# Shaping a minibinder against the copper chaperone CopZ

The target is the copper chaperone CopZ from Niabella, and the sequence used here may be one domain of it. The site is a stretch of beta strands and neighboring loops that includes both ends of the chain, with hydrophobic side chains lying among charged ones. All structures and binding outcomes here are predictions from modeled complexes, not measurements.

Target sequence: MKLIEVFKTNVLDKAAARELAKSLRRLFPGSKISFDLDDCDRILRIESPAPIDVRQVTFSLKTEGYRADVLH

Starting binder sequence: DEIVESFRKLLDDFFEKGADPKEFRKGVFKLMKEAKEVAEKKGTKSAGRFLVKAFMNRAHDVDLNKYSEEERKVIYDLAKEFDEYEKKIKKIQ

Folding the sequences together gives this model.
């Protein structure tokens, strides 16, 4: 089985999503990270072999001017 | 919202309270269908995304040795179904 976290975001463009994904991969090595910008909620999905610190994800987006709200 | 709450209860009933594996499977497919319909009608994929993450995380965290062979089979079968389901949800425009 695998661990997944999903966030609603306000990320609007692919370039921003790519740069955020690079930063998140450094924070969570070995994880799969994707944005679904076609979704009205601009979904961020993180799949990881280890538990994901939701607050660290939220903070990482906030420092770049974006919001991330976890699906509980 | 109702889909999410119903799924949390369905997971707890099965994983924590030993609800019938056949009824669990039926309930999961019902909610999968409902969440997919929401994504198709409203464009909001969050309910379907929640179903995938909630099942996968719960299945990851339990000790499978505490479950019967029938229960384990349903867990493994549904993990495969959720992998396919996630692909379908992602493709909805």
């Amino acid at each position: 089985m695998k661990l997944i976290e999903v966030f609603k975001t306000n990320v609007l463009d692919k370039a921003a999503a790519r740069e955020l994904a690079k930063s998140l991969r450094r924070l969570f090595p070995g994880s799969k990270i994707s944005f679904d910008l076609d979704d009205c909620d601009r979904i961020l999905r993180i799949e990881s072999p280890a538990p994901i610190d939701v607050r660290q994800v939220t903070f990482s987006l906030k420092t770049e001017g974006y919001r991330a709200d976890v699906l509980h | 919202d109702e889909i999410v709450e119903s799924f949390r209860k369905l997971l707890d009933d099965f994983f924590e309270k030993g609800a019938d594996p056949k009824e669990f499977r039926k309930g999961v497919f019902k909610l999968m269908k409902e969440a997919k319909e929401v994504a198709e009608k409203k464009g909001t994929k969050s309910a379907g995304r929640f179903l995938v993450k909630a099942f996968m995380n719960r299945a990851h965290d339990v000790d499978l040795n505490k479950y019967s062979e029938e229960e384990r089979k349903v867990i493994y079968d549904l993990a495969k179904e959720f992998d396919e389901y996630e692909k379908k949800i992602k493709k909805i425009q």

The binder is a helical protein of 93 residues that meets the site mainly through helix 3. Each round makes one substitution in the current lead, the best design so far, which at first is the starting binder.

## Round 1: T to K at position 44

Binder T44 sits in the loop before helix 3 and rests against target C40. I'd call this substitution a heavy loser for predicted binding. The variant has no reliable modeled pose, so it is only a guess that a long, charged side chain fits poorly beside the target's loop.

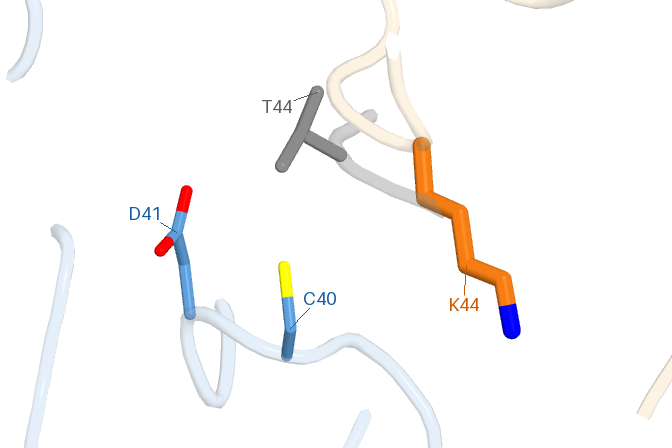
T to K at position 44, with the old side chain in gray, the new one in orange, and target C40 and D41 in blue. Dashes in these pictures mark polar contacts in a single prediction; the text counts only contacts that most of the models share.

## Round 2: D to R at position 61

Binder D61, on helix 3, only grazes target L3. If this substitution goes ahead, the current lead is predicted to remain by far the better binder. The variant cannot be placed with confidence, and so faint an original contact does not explain so large a loss.

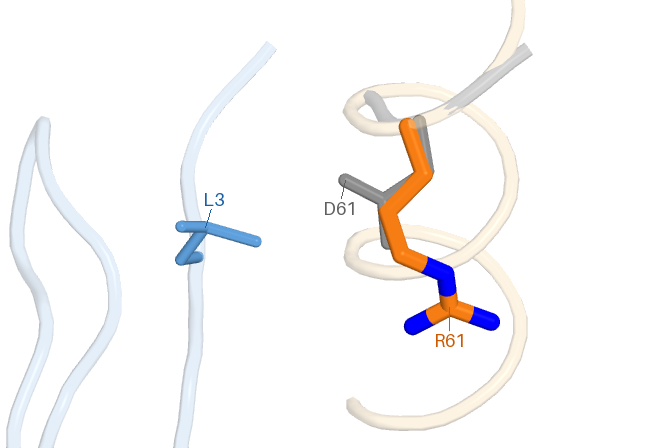
D to R at position 61, beside target L3.

## Round 3: R to S at position 49

Binder R49, on helix 3, lies against target V6 and forms a salt bridge with target D36. At a quick pass, serine seems to hurt predicted binding badly. No dependable pose emerges. Serine is probably too short to reach either partner.

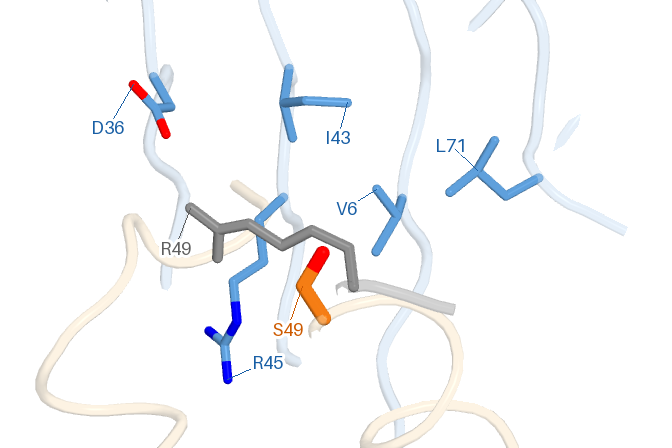
R to S at position 49, overlaid on the earlier design's pose, with target V6, D36 and I43.

## Round 4: K to N at position 53

Binder K53, on helix 3, contacts target I4, E5 and V6, pairing its charge with E5 and hydrogen bonding to the backbone of target L71. I'd call asparagine a predicted loser by a wide margin. Its placement is uncertain, but a short, neutral side chain is unlikely to link the target's first strand and its C-terminal end as lysine does.

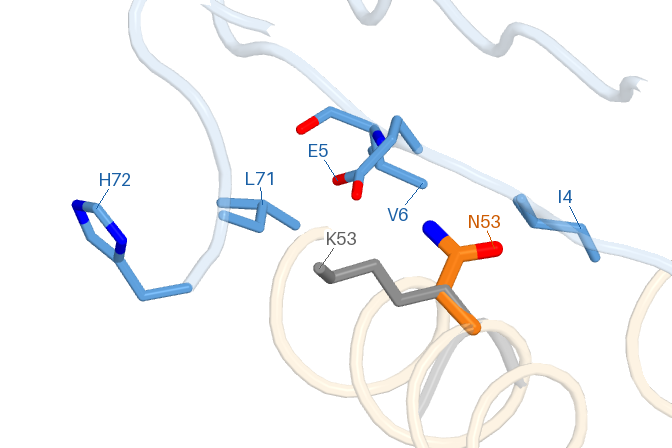
K to N at position 53, overlaid on the earlier design's pose, with target I4, E5, V6 and L71.

## Round 5: R to K at position 49

This substitution keeps the positive charge of binder R49, which touches target V6 and pairs with target D36. If it goes ahead, the current lead is expected to bind far better than the variant. The modeled complex has no clear arrangement. Charge alone appears insufficient here, perhaps because lysine lacks arginine's broad, flat, hydrogen-bonding end.

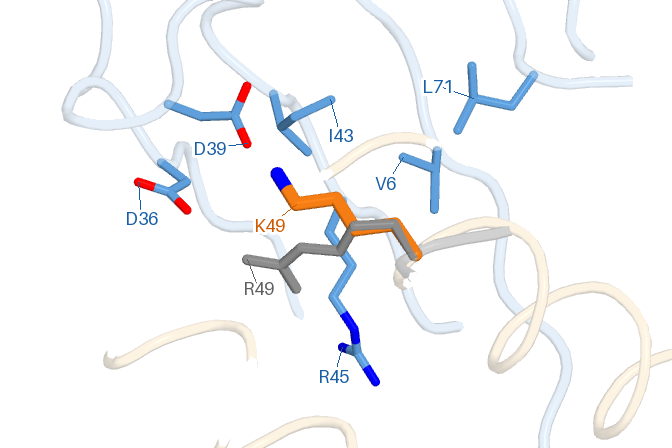
R to K at position 49, overlaid on the earlier design's pose, with target V6, D36 and I43.

## Round 6: T to I at position 44

Binder T44, the loop residue against target C40, trades its hydroxyl for an ethyl group. On a quick look, isoleucine seems to hurt computed binding severely. There is no trustworthy pose to inspect, but taken with lysine, the result suggests that this position dislikes extra bulk, needs its hydroxyl, or both.

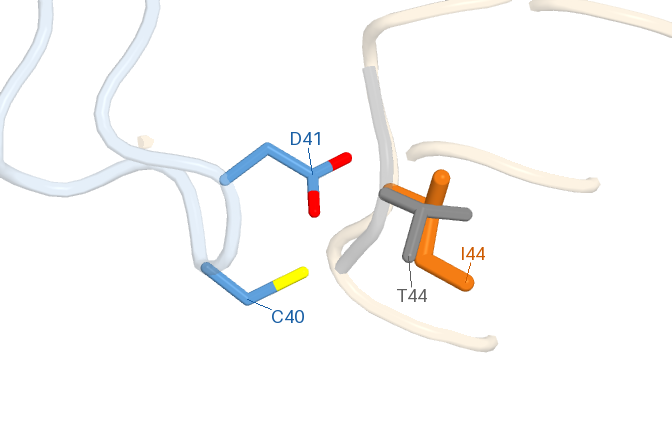
T to I at position 44, overlaid on the earlier design's pose, with target C40 and D41.

## Round 7: N to Y at position 57

Binder N57, on helix 3, touches target L3 and hydrogen bonds to the backbone of target I4. I'd call tyrosine a big loser for predicted binding. The variant finds no convincing pose. A compact amide suits a close approach to a strand's backbone, and a large ring may crowd it.

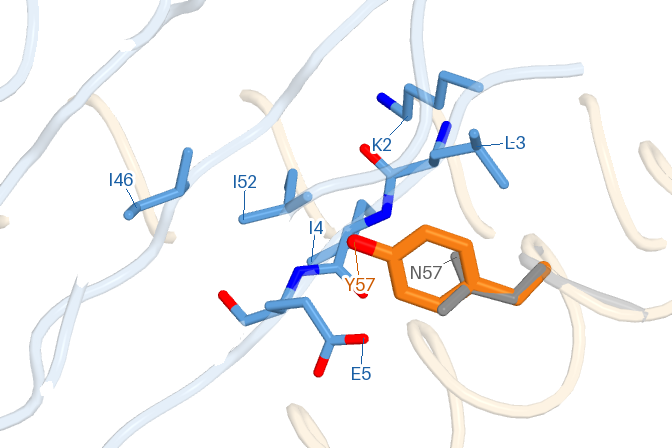
N to Y at position 57, overlaid on the earlier design's pose, with target L3, I4 and E5.

## Round 8: R to Y at position 49

Binder R49, with its contact to target V6 and salt bridge to target D36, becomes a neutral aromatic residue. With this substitution, the current lead is predicted to be far outperformed, and the variant takes its place.

Binder Y49 lies against target V6, D36 and I43 and hydrogen bonds to D36. Nearby, binder G43 gains a backbone-to-backbone hydrogen bond with target C40, and binder K45 now packs against target D36. The ring probably covers the hydrophobic patch while the hydroxyl satisfies the aspartate, a combination that serine and lysine cannot offer.

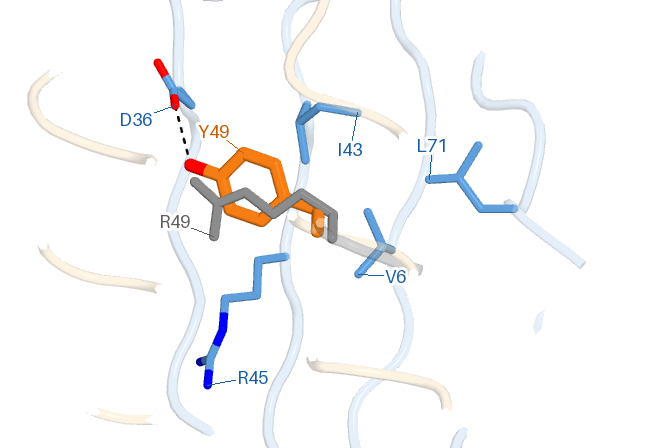
R to Y at position 49, with target V6, D36 and I43.

## Round 9: Y to M at position 76

Binder Y76, on helix 4, leans on target M1. At first reading, methionine seems neutral for predicted binding, so the current lead keeps tyrosine. Binder M76 touches the same residue, which suggests that either side chain supplies enough nonpolar surface.

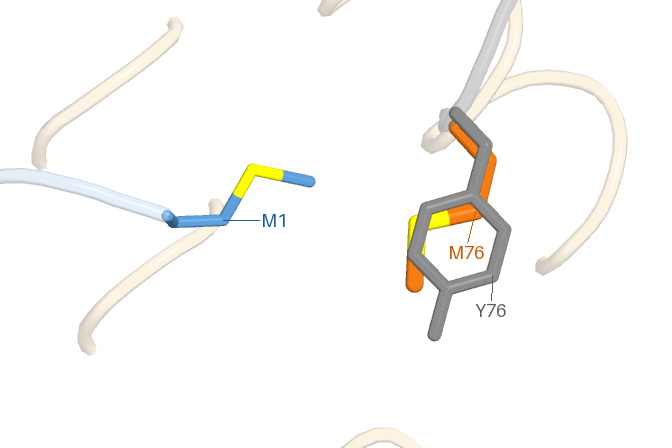
Y to M at position 76, beside target M1.

## Round 10: K to Y at position 45

Binder K45 begins helix 3 and contacts target D36 and D39, with a salt bridge to the first and a backbone hydrogen bond to the second. I'd call tyrosine a major loser for modeled binding. No pose is well supported. Removing a positive charge beside this acidic stretch is a plausible cause.

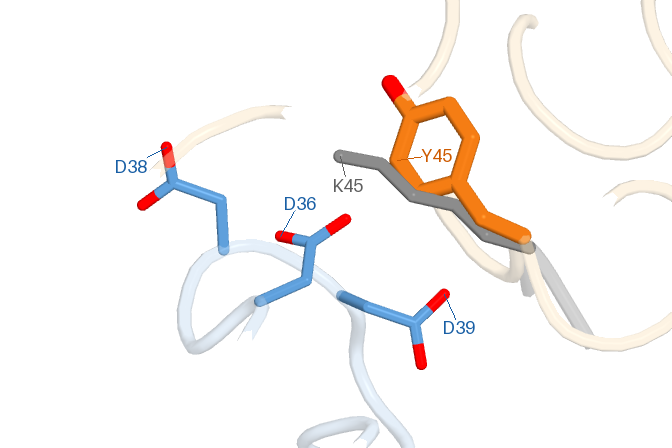
K to Y at position 45, with target D36, D38 and D39.

## Round 11: T to S at position 44

Binder T44, still against target C40, loses a methyl group and keeps its hydroxyl. If this goes ahead, the current lead is predicted to be outperformed, so S44 is carried forward alongside Y49.

Serine only brushes target D39, C40 and D41, so new contacts do not explain the gain. A small polar residue may let the two loops settle together more easily, which would also fit the results for lysine and isoleucine.

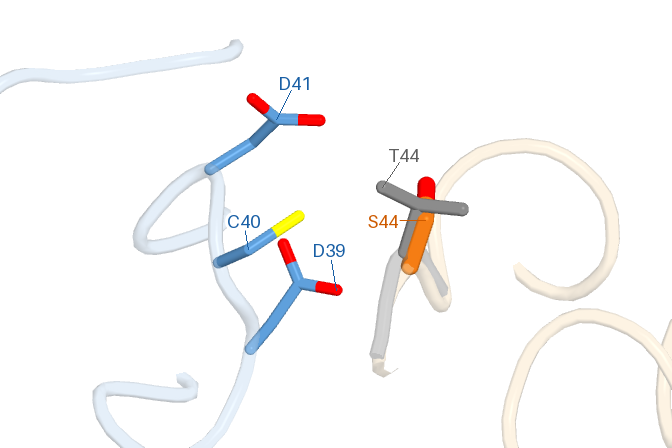
T to S at position 44, with target C40 and its neighbors D39 and D41.

## Round 12: V to I at position 4

Binder V4, on helix 1, makes no consistent contact with the target. At a quick pass, isoleucine seems to leave predicted binding about the same, and valine stays. The new side chain has no lasting target contact either, which probably explains the indifference.

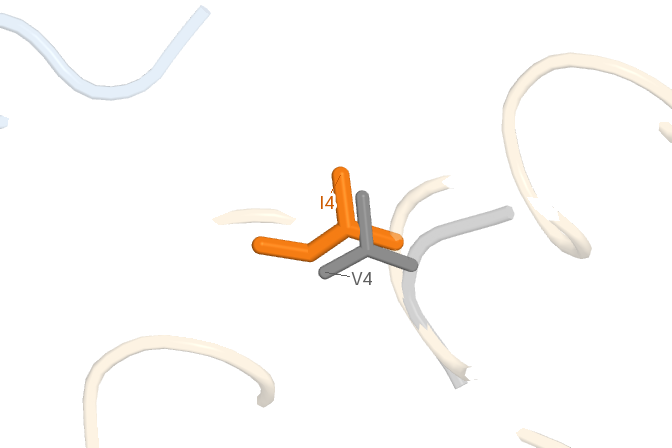
V to I at position 4, with no target residue near enough to draw.

## Round 13: N to W at position 57

Binder N57 lies against target L3 and hydrogen bonds to the backbone of target I4. I'd call tryptophan a heavy loser for predicted binding.

Binder W57 keeps that hydrogen bond and touches target L3, E5 and P51. However, binder M56 loses target I4, and binder H60 loses target K2. As with tyrosine, bulk may keep the helix from seating, so one residue gains contacts at its neighbors' expense.

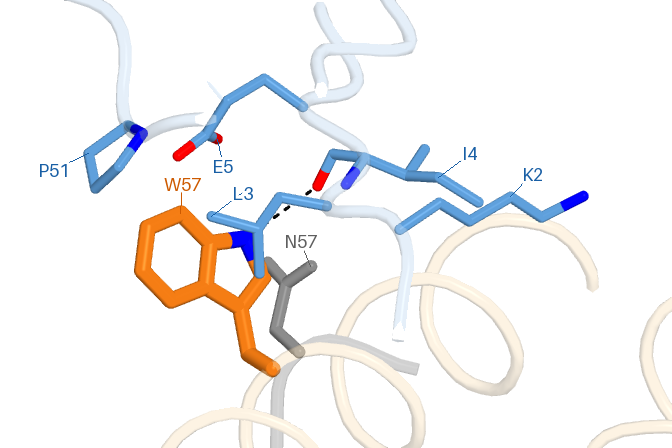
N to W at position 57, with target L3, I4, E5 and P51.

## Round 14: K to N at position 45

Binder K45 contacts target D36 and D39 and forms a salt bridge with D36. If asparagine goes in, the current lead is expected to stay much the better binder.

Binder N45 retains only the backbone hydrogen bond to target D39. Binder S44 and S46 gain hydrogen bonds to target D41, while binder F50 loses target L71. The new bonds apparently cannot compensate, and both substitutions here point to a need for lysine's charge or flexible reach.

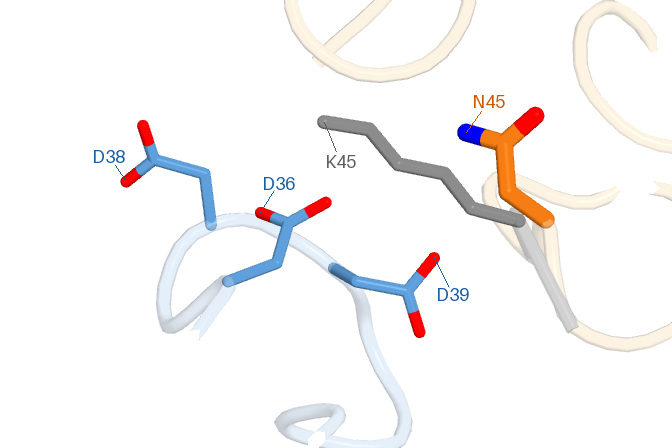
K to N at position 45, with target D36, D38 and D39.

## Round 15: H to L at position 60

Binder H60, late in helix 3, lies across target M1, K2 and L3. In brief, leucine seems to hurt predicted binding greatly.

Binder L60 scarcely reaches target M1. Binder F50, N57 and A59 lose their packing against target L71, L3 and M1, respectively, although binder S44 gains a hydrogen bond to target D41. Histidine's flat, polar ring may help position the whole helix in a way that branched leucine cannot.

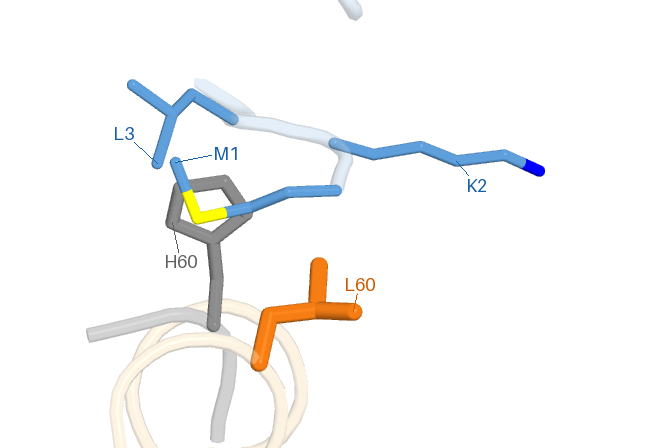
H to L at position 60, with target M1, K2 and L3.

## Round 16: M to F at position 56

Binder M56, on helix 3, contacts target K2 and I4. I'd call phenylalanine a winner for predicted binding, and it joins S44 and Y49 in the current lead.

Binder F56 keeps both partners and adds target M1. Binder N57 loses its packing against target L3, binder H60 loses target K2, and binder K90 comes near the like-charged target R45. The broad, rigid ring probably fills this largely nonpolar spot well enough to outweigh those costs.

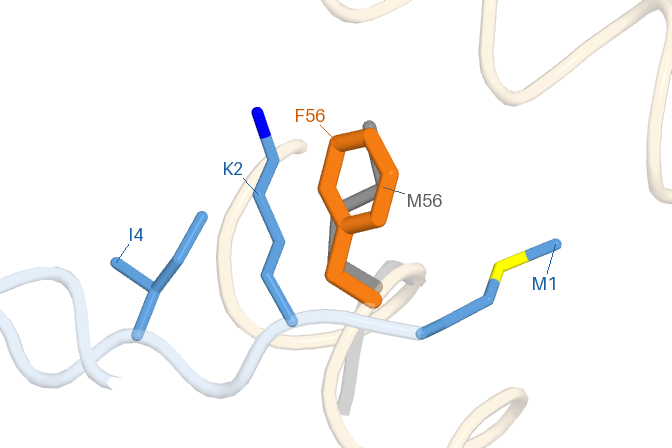
M to F at position 56, with target M1, K2 and I4.

## Round 17: F to N at position 56

Binder F56 now covers target M1, K2 and I4. If asparagine replaces it, the current lead is predicted to remain the better binder.

Binder N56 touches target K2 and I4, but both it and binder A79 lack contact with target M1. Binder K53 gains packing against target E5, and binder H60 regains target K2. Poorer burial of target M1 is a likely reason, consistent with phenylalanine's advantage over methionine.

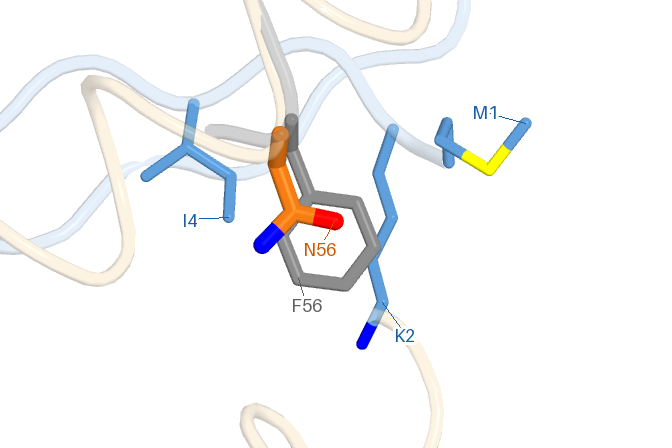
F to N at position 56, with target M1, K2 and I4.

## Round 18: F to H at position 50

Binder F50, on helix 3, rests against target L71 and H72. At a quick pass, histidine seems neutral for computed binding, and phenylalanine stays.

Binder H50 keeps only target L71. Binder N57 regains target L3, while binder G43 loses its backbone hydrogen bond with target C40. These changes may roughly cancel.

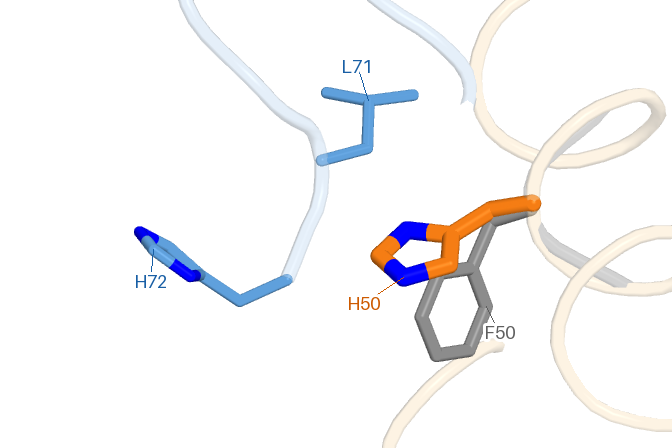
F to H at position 50, with target L71 and H72.

## The final design

The best design overall is: DEIVESFRKLLDDFFEKGADPKEFRKGVFKLMKEAKEVAEKKGSKSAGYFLVKAFFNRAHDVDLNKYSEEERKVIYDLAKEFDEYEKKIKKIQ

It carries T to S at position 44, R to Y at position 49 and M to F at position 56. It is predicted to bind far better than the starting binder, and its interface is modeled with confidence.

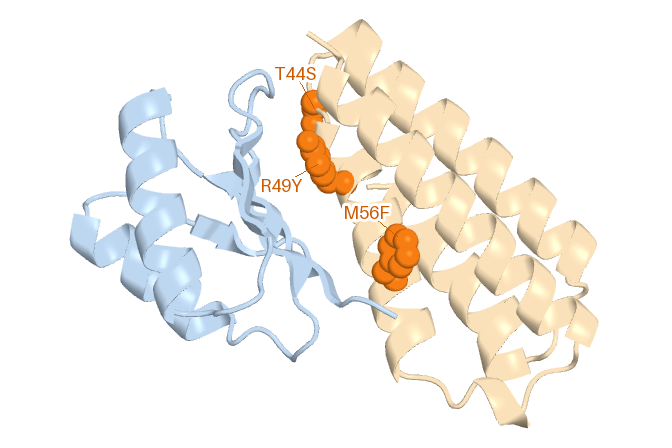
The final complex, with the target in pale blue, the binder in pale orange, and the side chains that differ from the start as orange spheres.

## What this target wants from a binder

The predictions favor an interface carried by binder helix 3, with aromatic rings over the target's hydrophobic patches. Tyrosine at position 49 covers target V6 and I43 while hydrogen bonding to target D36, and phenylalanine at position 56 covers target M1, K2 and I4. They also favor keeping binder K45 and K53 opposite target D36 and E5, compact N57 against the target's strand backbone, and H60 at the target's N-terminus. At binder loop position 44, small, polar serine does best among the residues tried.

Binder positions 4, 50 and 76 each tolerate the one alternative tested. The predictions argue against extra bulk at 44 or 57, serine or lysine at 49, asparagine at 56, leucine at 60, arginine at 61, and the neutral replacements tried at 45 and 53. Added rings seem to help where there is nonpolar surface to cover, and to hurt where they crowd a backbone contact or displace the lysine beside the target's acidic loop.